Student: A phenylalanine sits on a strand of our target, a DUF2513 domain-containing protein, amid the site this nanobody is modelled to cover.

The target sequence is MKLNYDCIRDILLTVESLDRIDSSVYLDDYKKYKLLEKYSNDEIQYHSIKLIQEEYVQGLKVSGSDITNAIFMEDLTWKGHELLNDIRSESVFKETKTKVINSIGTVSLSIFQQLAVDIAMKTLGLK

The starting nanobody is EVQLVESGGGLVQPGGSLTLSCAASGFTSSIVFTAWYRQAPGKKRELVAGIDKSGSLYYMDSVKGRFTISRDNAKNSVYLQMNSLRAEDTAVYYCAAHAYEGIPARRYWGQGTLVTVSS

Backbone model:
Amino acid sequence: MKLNYDCIRDILLTVESLDRIDSSVYLDDYKKYKLLEKYSNDEIQYHSIKLIQEEYVQGLKVSGSDITNAIFMEDLTWKGHELLNDIRSESVFKETKTKVINSIGTVSLSIFQQLAVDIAMKTLGLK
Amino acid sequence: EVQLVESGGGLVQPGGSLTLSCAASGFTSSIVFTAWYRQAPGKKRELVAGIDKSGSLYYMDSVKGRFTISRDNAKNSVYLQMNSLRAEDTAVYYCAAHAYEGIPARRYWGQGTLVTVSS
């Protein structure tokens, strides 16, 4: 499945909004969260698993019988906070997506993050 | 007041069996996932087995075929039957429940019960 940067940002924002250390997003109920309700189950599962595997999100993935998984997203890692903060601005995020889509189509999250930082630096007049 | 109370831990020889119990009380809404975790000294807490509200069962690979999780909804209790115990199963075992006391879901912990597998 192709990376959906909107889905990634909305997951990070939703996990950040957890206001207690014992809170979690249970993925079977992801539609309870306003920012996530627009995505399909496959999109949420794919991006949540990737964010946990790449250590942007602290979470739990438990394999059940056959292909069934129980997935809980609990917190942002430091890496996750840095990514979210670099792509939080709607204007920076939109410009970064436009540059990626119009040129290459998709890039890794770390490259997407670097492009967002470069765009933010230009906006602030620091480059 | 939400409480999870574990019992059934103890000292057992390799190859032996124990049954852990977890009694839940004080939950005002549905529990969506109940699990047993364990933590050995110097190691991270790891999920051992879980059961969701639909009755789907989840096991870590190293315990499949040896451990069985079950639930009695009438007693608000979850059980872990541990058979063919090994030295590496020595840990503090924690009951945990995920429940909606609002949104988002919250995870509640028991106090833990010690299981020691030693000759």

How should I read the comparisons?

Tutor: Every structure and binding effect here is computed, not measured. That residue is target Phe72. Numbering runs sequentially along each chain, without an antibody scheme. Each round alters the working design, the best so far.

Student: What happens with R106D and R107H, in CDR3?

Tutor: Computed binding goes down sharply. Binder Arg106 lies against target Arg20 despite their like charges, while binder Arg107 makes a backbone hydrogen bond with target Asp22 and a salt bridge with target Glu74. An acid at 106 looks complementary, but the variant has no reliable pose to explain the loss.

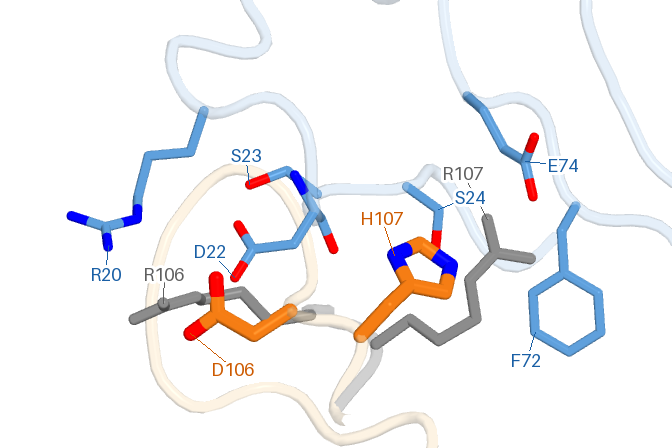
R106D and R107H are overlaid on the earlier pose near target Arg20, Asp22 and Glu74, with old side chains gray, new ones orange and target residues blue. The close-ups each come from a single predicted structure, whose polar contacts are dashed; the text counts only contacts that most of the models share.

Student: And Y100E with R106S?

Tutor: A large predicted loss. Binder Tyr100, in CDR3, hydrogen-bonds to target Asp29 and rests against it and target Lys32. Glutamate might repel that aspartate, but the new placement is uncertain, and binder Arg106 is gone too.

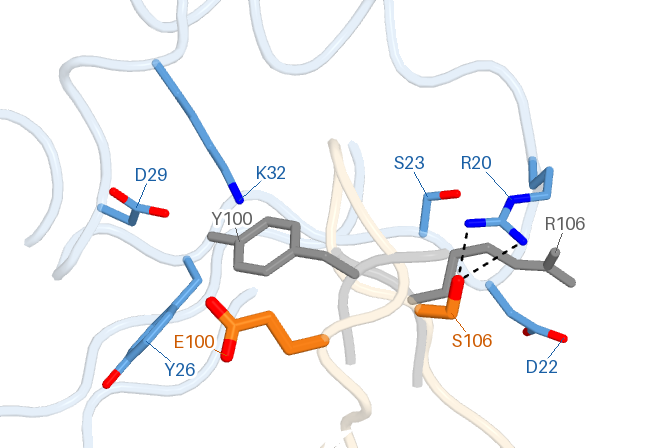
Y100E and R106S appear with target Arg20, Asp29 and Lys32.

Student: What about Y58A with R107E?

Tutor: The pair underperforms badly in silico. Binder Tyr58, in CDR2, spreads across a target patch including Val62, Ser63 and Ala70, which alanine could hardly cover. Glutamate at 107 would also face target Glu74. Without a dependable pose, both explanations are inferences.

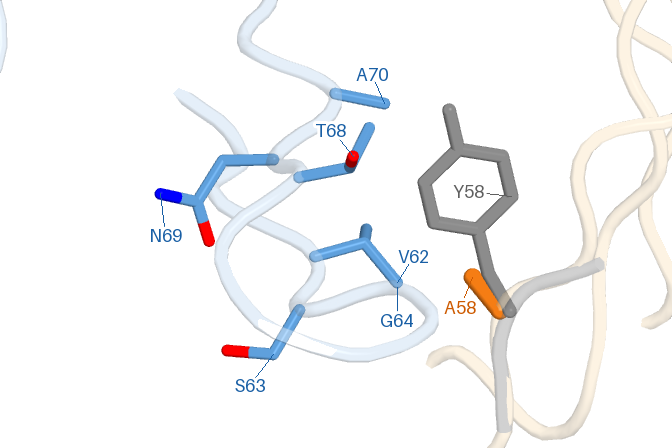
Y58A is overlaid on the earlier pose beside target Val62, Ser63 and Ala70.

Student: How do R106G and R107Q fare?

Tutor: They are expected to hurt. Glycine drops the side chain that meets target Arg20, and neutral glutamine cannot form the salt bridge to target Glu74. The variant's own contacts are unresolved.

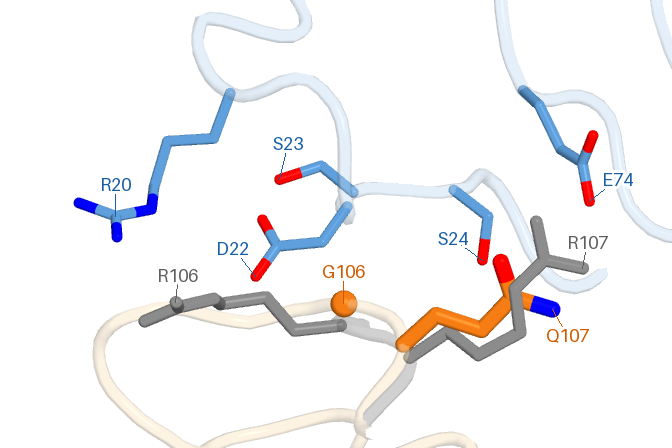
R106G and R107Q are overlaid on the earlier pose near target Arg20 and Glu74.

Student: And I103W with R107H?

Tutor: A large predicted gain, and both substitutions enter the working design. In CDR3, Trp103 touches target Lys32 and Tyr33 as isoleucine does, perhaps more broadly. Binder His107 keeps the backbone bond to target Asp22, trading the salt bridge for contact with target Phe72. Elsewhere, binder Phe33 reaches target Tyr26, binder His98 reaches target Ser24, and binder Pro104 leaves target Ser23 and Tyr33 for Arg20. Neither substitution can take sole credit.

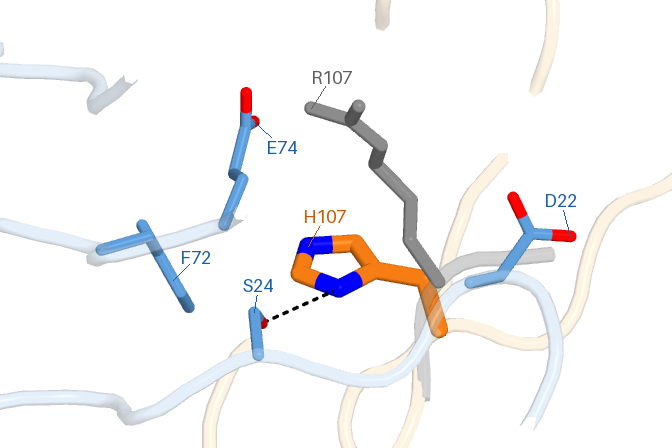
R107H appears with target Asp22, Phe72 and Glu74.

Student: What do V32Y, H98W, Y100M and R106H do?

Tutor: Computed binding falls steeply. Binder Val32, in CDR1, and His98, in CDR3, both touch target Tyr26, so larger rings might crowd it. Methionine also lacks tyrosine's hydroxyl for bonding to target Asp29. No trustworthy pose separates these possibilities.

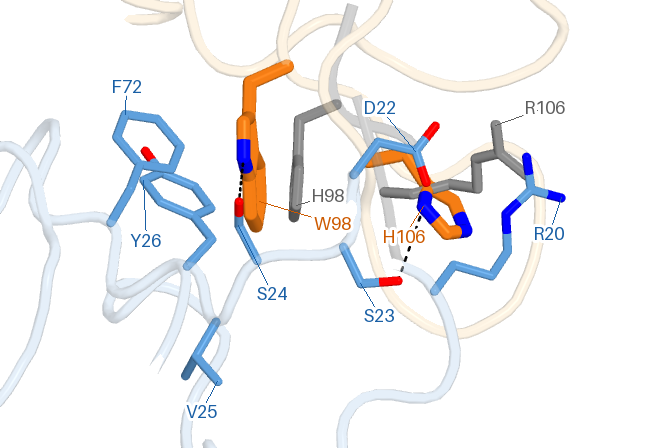
H98W and R106H appear with target Arg20, Ser24, Tyr26 and Phe72.

Student: How about F33I, H98I, W103F and R106D?

Tutor: This is expected to be a much weaker binder. Binder Phe33, in CDR1, and His98 both meet target Tyr26 and Phe72, and isoleucines may fit those rings poorly. That is tentative, since the other positions change too and the placement is unclear.

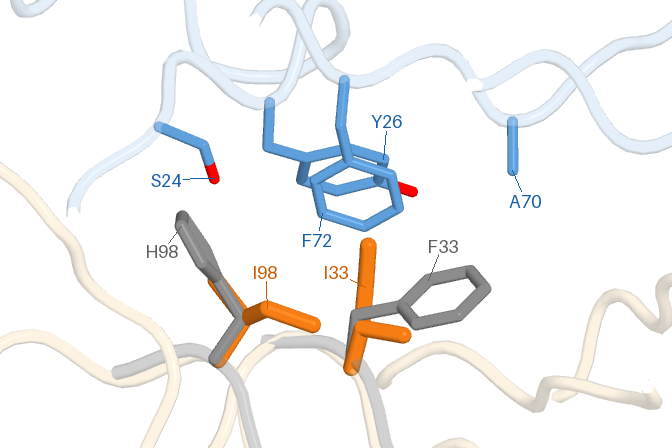
F33I and H98I are overlaid on the earlier pose by target Tyr26 and Phe72.

Student: And W103D with H107Q?

Tutor: They are expected to hurt greatly. Small, charged aspartate replaces a broad ring against target Lys32 and Tyr33, while glutamine replaces the ring against target Phe72. Lost packing is plausible, though the new contacts are unknown.

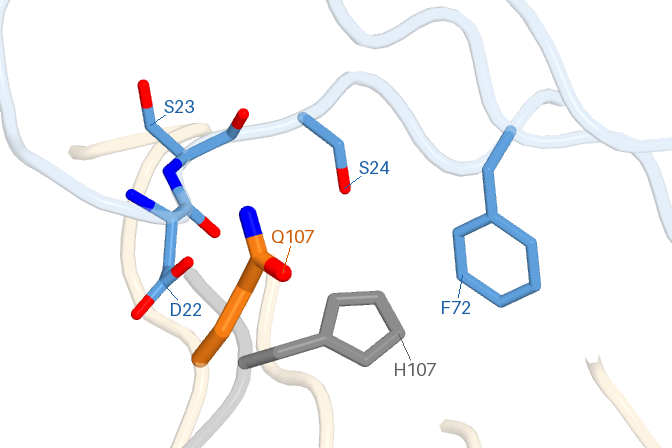
H107Q is overlaid on the earlier pose near target Asp22 and Phe72.

Student: What comes of D52I with A105R?

Tutor: A heavy predicted loss. Binder Asp52, in CDR2, sits near target Asp28, so removing its charge looks harmless. But binder Ala105, in CDR3, pairs backbone to backbone with target Ser24, where arginine may not fit. With no settled pose, neither can be blamed alone.

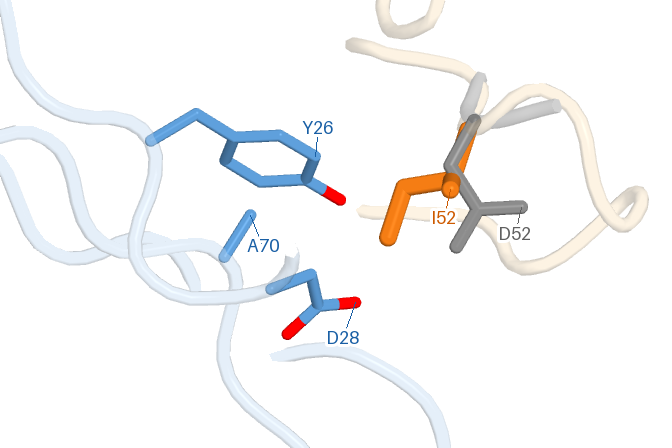
D52I is overlaid on the earlier pose beside target Tyr26, Asp28 and Ala70.

Student: And H98M, W103T, A105Y and H107K?

Tutor: That variant underperforms by a wide margin in silico and cannot be placed reliably. It gives up rings that meet target Phe72 and Tyr33, and tyrosine's bulk might disturb the backbone pairing with target Ser24.

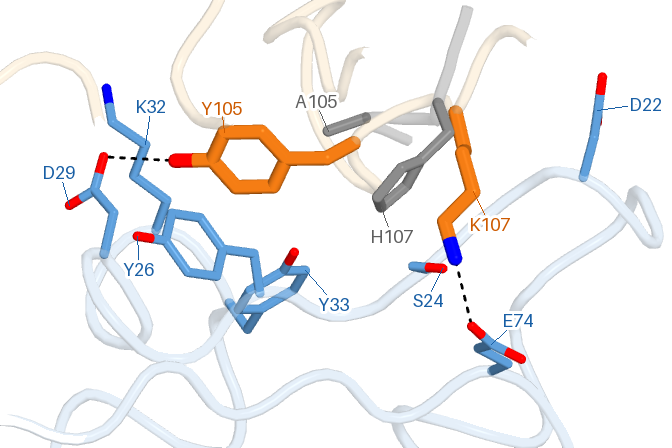
A105Y and H107K appear with target Asp22, Ser24, Tyr26 and Glu74.

Student: What about Y100P, W103L, P104Y and A105S?

Tutor: Computed binding goes far down. Proline at 100 cannot supply tyrosine's hydrogen bond to target Asp29, and binder Pro104, which rests on target Leu18 and Arg20, is replaced. Relocating a proline could reshape CDR3, but no clear pose confirms it.

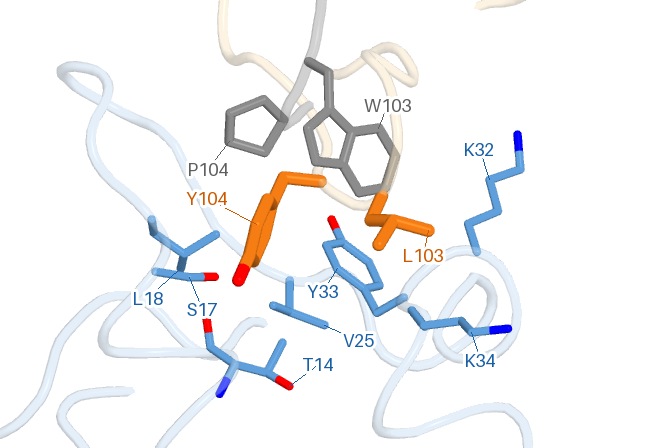
P104Y and W103L are overlaid on the earlier pose near target Leu18, Lys32 and Tyr33.

Student: How do R106L and H107K compare?

Tutor: The predicted loss is large, and the binder shifts. Its Leu106 still touches target Arg20 and Ser23, without the like charge, but lacks arginine's hydrogen bond to the backbone of target Ile21. Binder Lys107 gains a salt bridge to target Glu74 and loses target Phe72. Better charge matching apparently does not make up for what is lost.

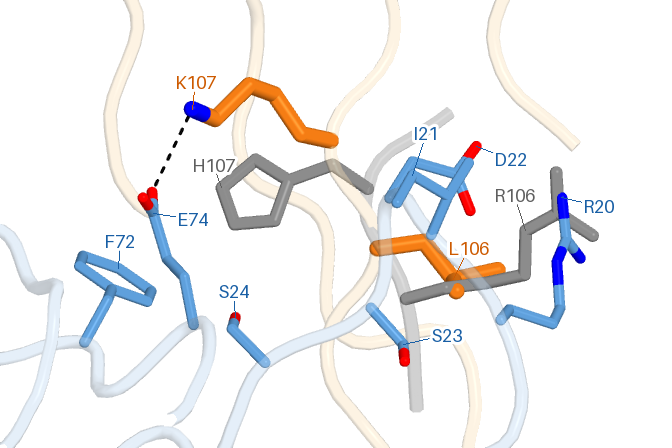
R106L and H107K appear with target Arg20, Ile21, Phe72 and Glu74.

Student: And D52F, W103L, A105V and H107R?

Tutor: Computed binding goes up sharply, and all four join the working design. In a shifted pose, binder Phe52 exchanges a like-charge approach to target Asp28 for contact with target Val62, Ile67, Ala70 and Phe72, a nonpolar patch suited to its ring. Binder Val105 keeps the backbone pairing with target Ser24, adds a hydrogen bond to it, and meets target Tyr26 and Phe72.

Binder Leu103 retains target Lys32 and Tyr33, while the restored Arg107 leaves target Phe72 and forms salt bridges with target Asp22 and Glu74. Binder Phe33 trades target Tyr26 and Ala70 for Val62. The added nonpolar packing probably helps, but the gain belongs to the set.

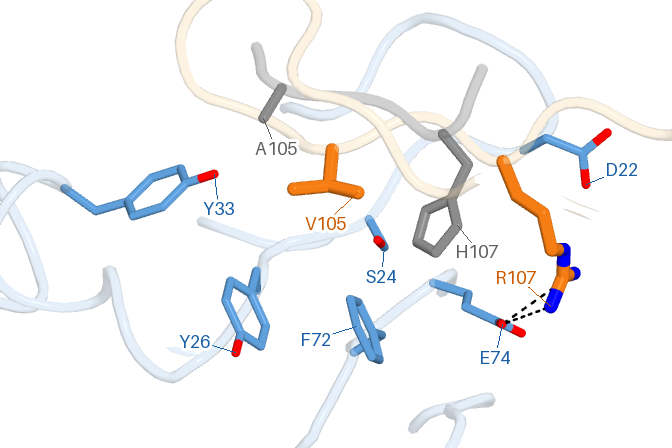
A105V and H107R appear with target Asp22, Ser24, Tyr26, Phe72 and Glu74.

Student: What follows from F33Y, Y100F, E101K and R107N?

Tutor: A much weaker binder is predicted. Binder Glu101, in CDR3, forms a salt bridge with target Arg20, which lysine would likely repel. Phenylalanine lacks the hydroxyl for target Asp29, asparagine lacks arginine's charge, and tyrosine brings a polar group toward target Val62 and Phe72. The resulting arrangement is uncertain.

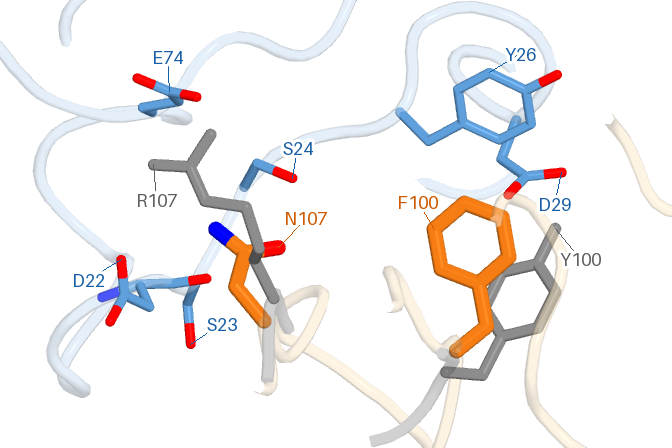
Y100F and R107N are overlaid on the earlier pose near target Asp22, Asp29 and Glu74.

Student: And V32L, F52L, L103T and V105T?

Tutor: They underperform severely in silico. Binder Leu52 keeps only target Ala70 from the nonpolar patch. Binder Thr105 loses target Phe72, though binder Leu32 reaches it. New hydrogen bonds link binder Thr103 to target Tyr33 and binder Thr105 to target Ser24, yet seemingly cannot offset the lost packing.

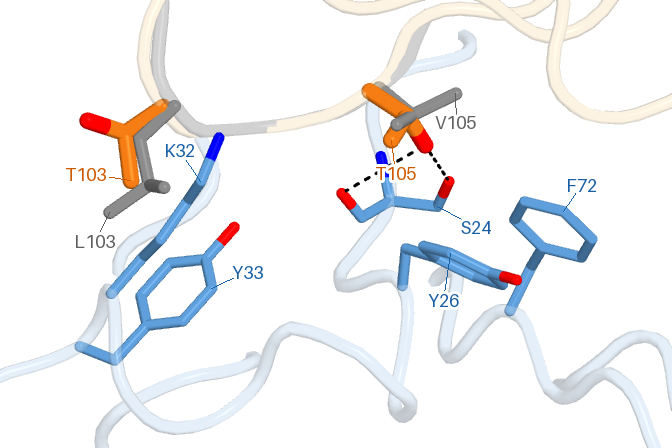
V105T and L103T appear with target Ser24, Tyr26, Lys32 and Tyr33.

Student: What about F52P, S56N, Y58H and V105Y?

Tutor: Computed binding drops greatly. The binder moves, and none of the new residues holds a stable contact. The CDR2 positions lose their hold around target Val62 and Ile67, and position 105 loses its pairing with target Ser24. Binder Tyr100 also parts from target Asp29, suggesting broad disruption.

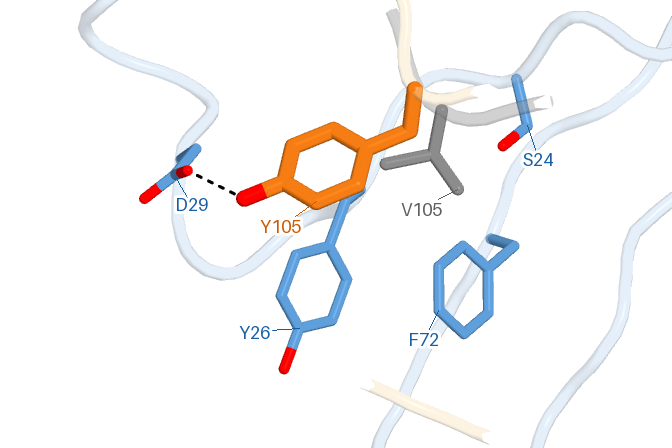
V105Y appears with target Ser24, Tyr26, Asp29 and Phe72.

Student: Which design ranks best overall?

Tutor: The one from round thirteen, which far outperforms the start in silico and has a confidently modelled interface. It carries D52F, I103L and A105V relative to the start.

Its sequence is EVQLVESGGGLVQPGGSLTLSCAASGFTSSIVFTAWYRQAPGKKRELVAGIFKSGSLYYMDSVKGRFTISRDNAKNSVYLQMNSLRAEDTAVYYCAAHAYEGLPVRRYWGQGTLVTVSS

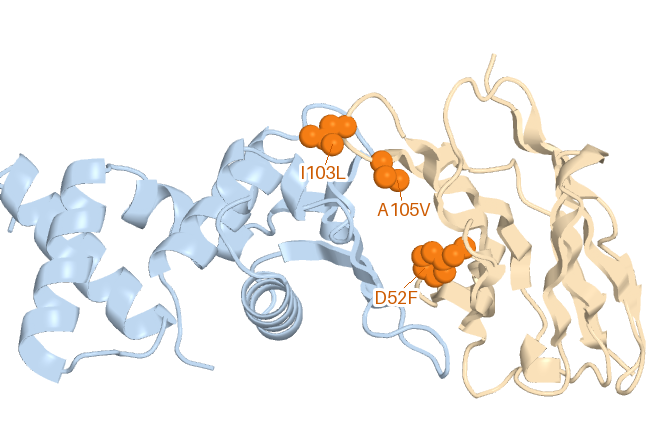
The whole complex shows the target in pale blue and the binder in pale orange, with side chains that differ from the start as orange spheres.

Student: So what does this target want from a binder?

Tutor: The predictions favor nonpolar cover around target Val62 and Phe72, from binder Phe33, Phe52, Tyr58 and His98. In CDR3 they favor a sizeable hydrophobic residue at 103 and a compact one, such as valine, at 105, whose backbone pairs with target Ser24. Around these, binder Tyr100 offers a hydroxyl to target Asp29, binder Glu101 an acid to target Arg20, and binder Arg107 a positive charge to target Asp22 and Glu74, though histidine also serves at 107 in one improved design.

They disfavor bulk at 105, small polar residues at 103, shrinking Phe52, and replacing binder Tyr100 or Arg106, which bonds to the target's backbone despite the nearby like charge. Because substitutions always come in groups here, each single-position preference remains an inference.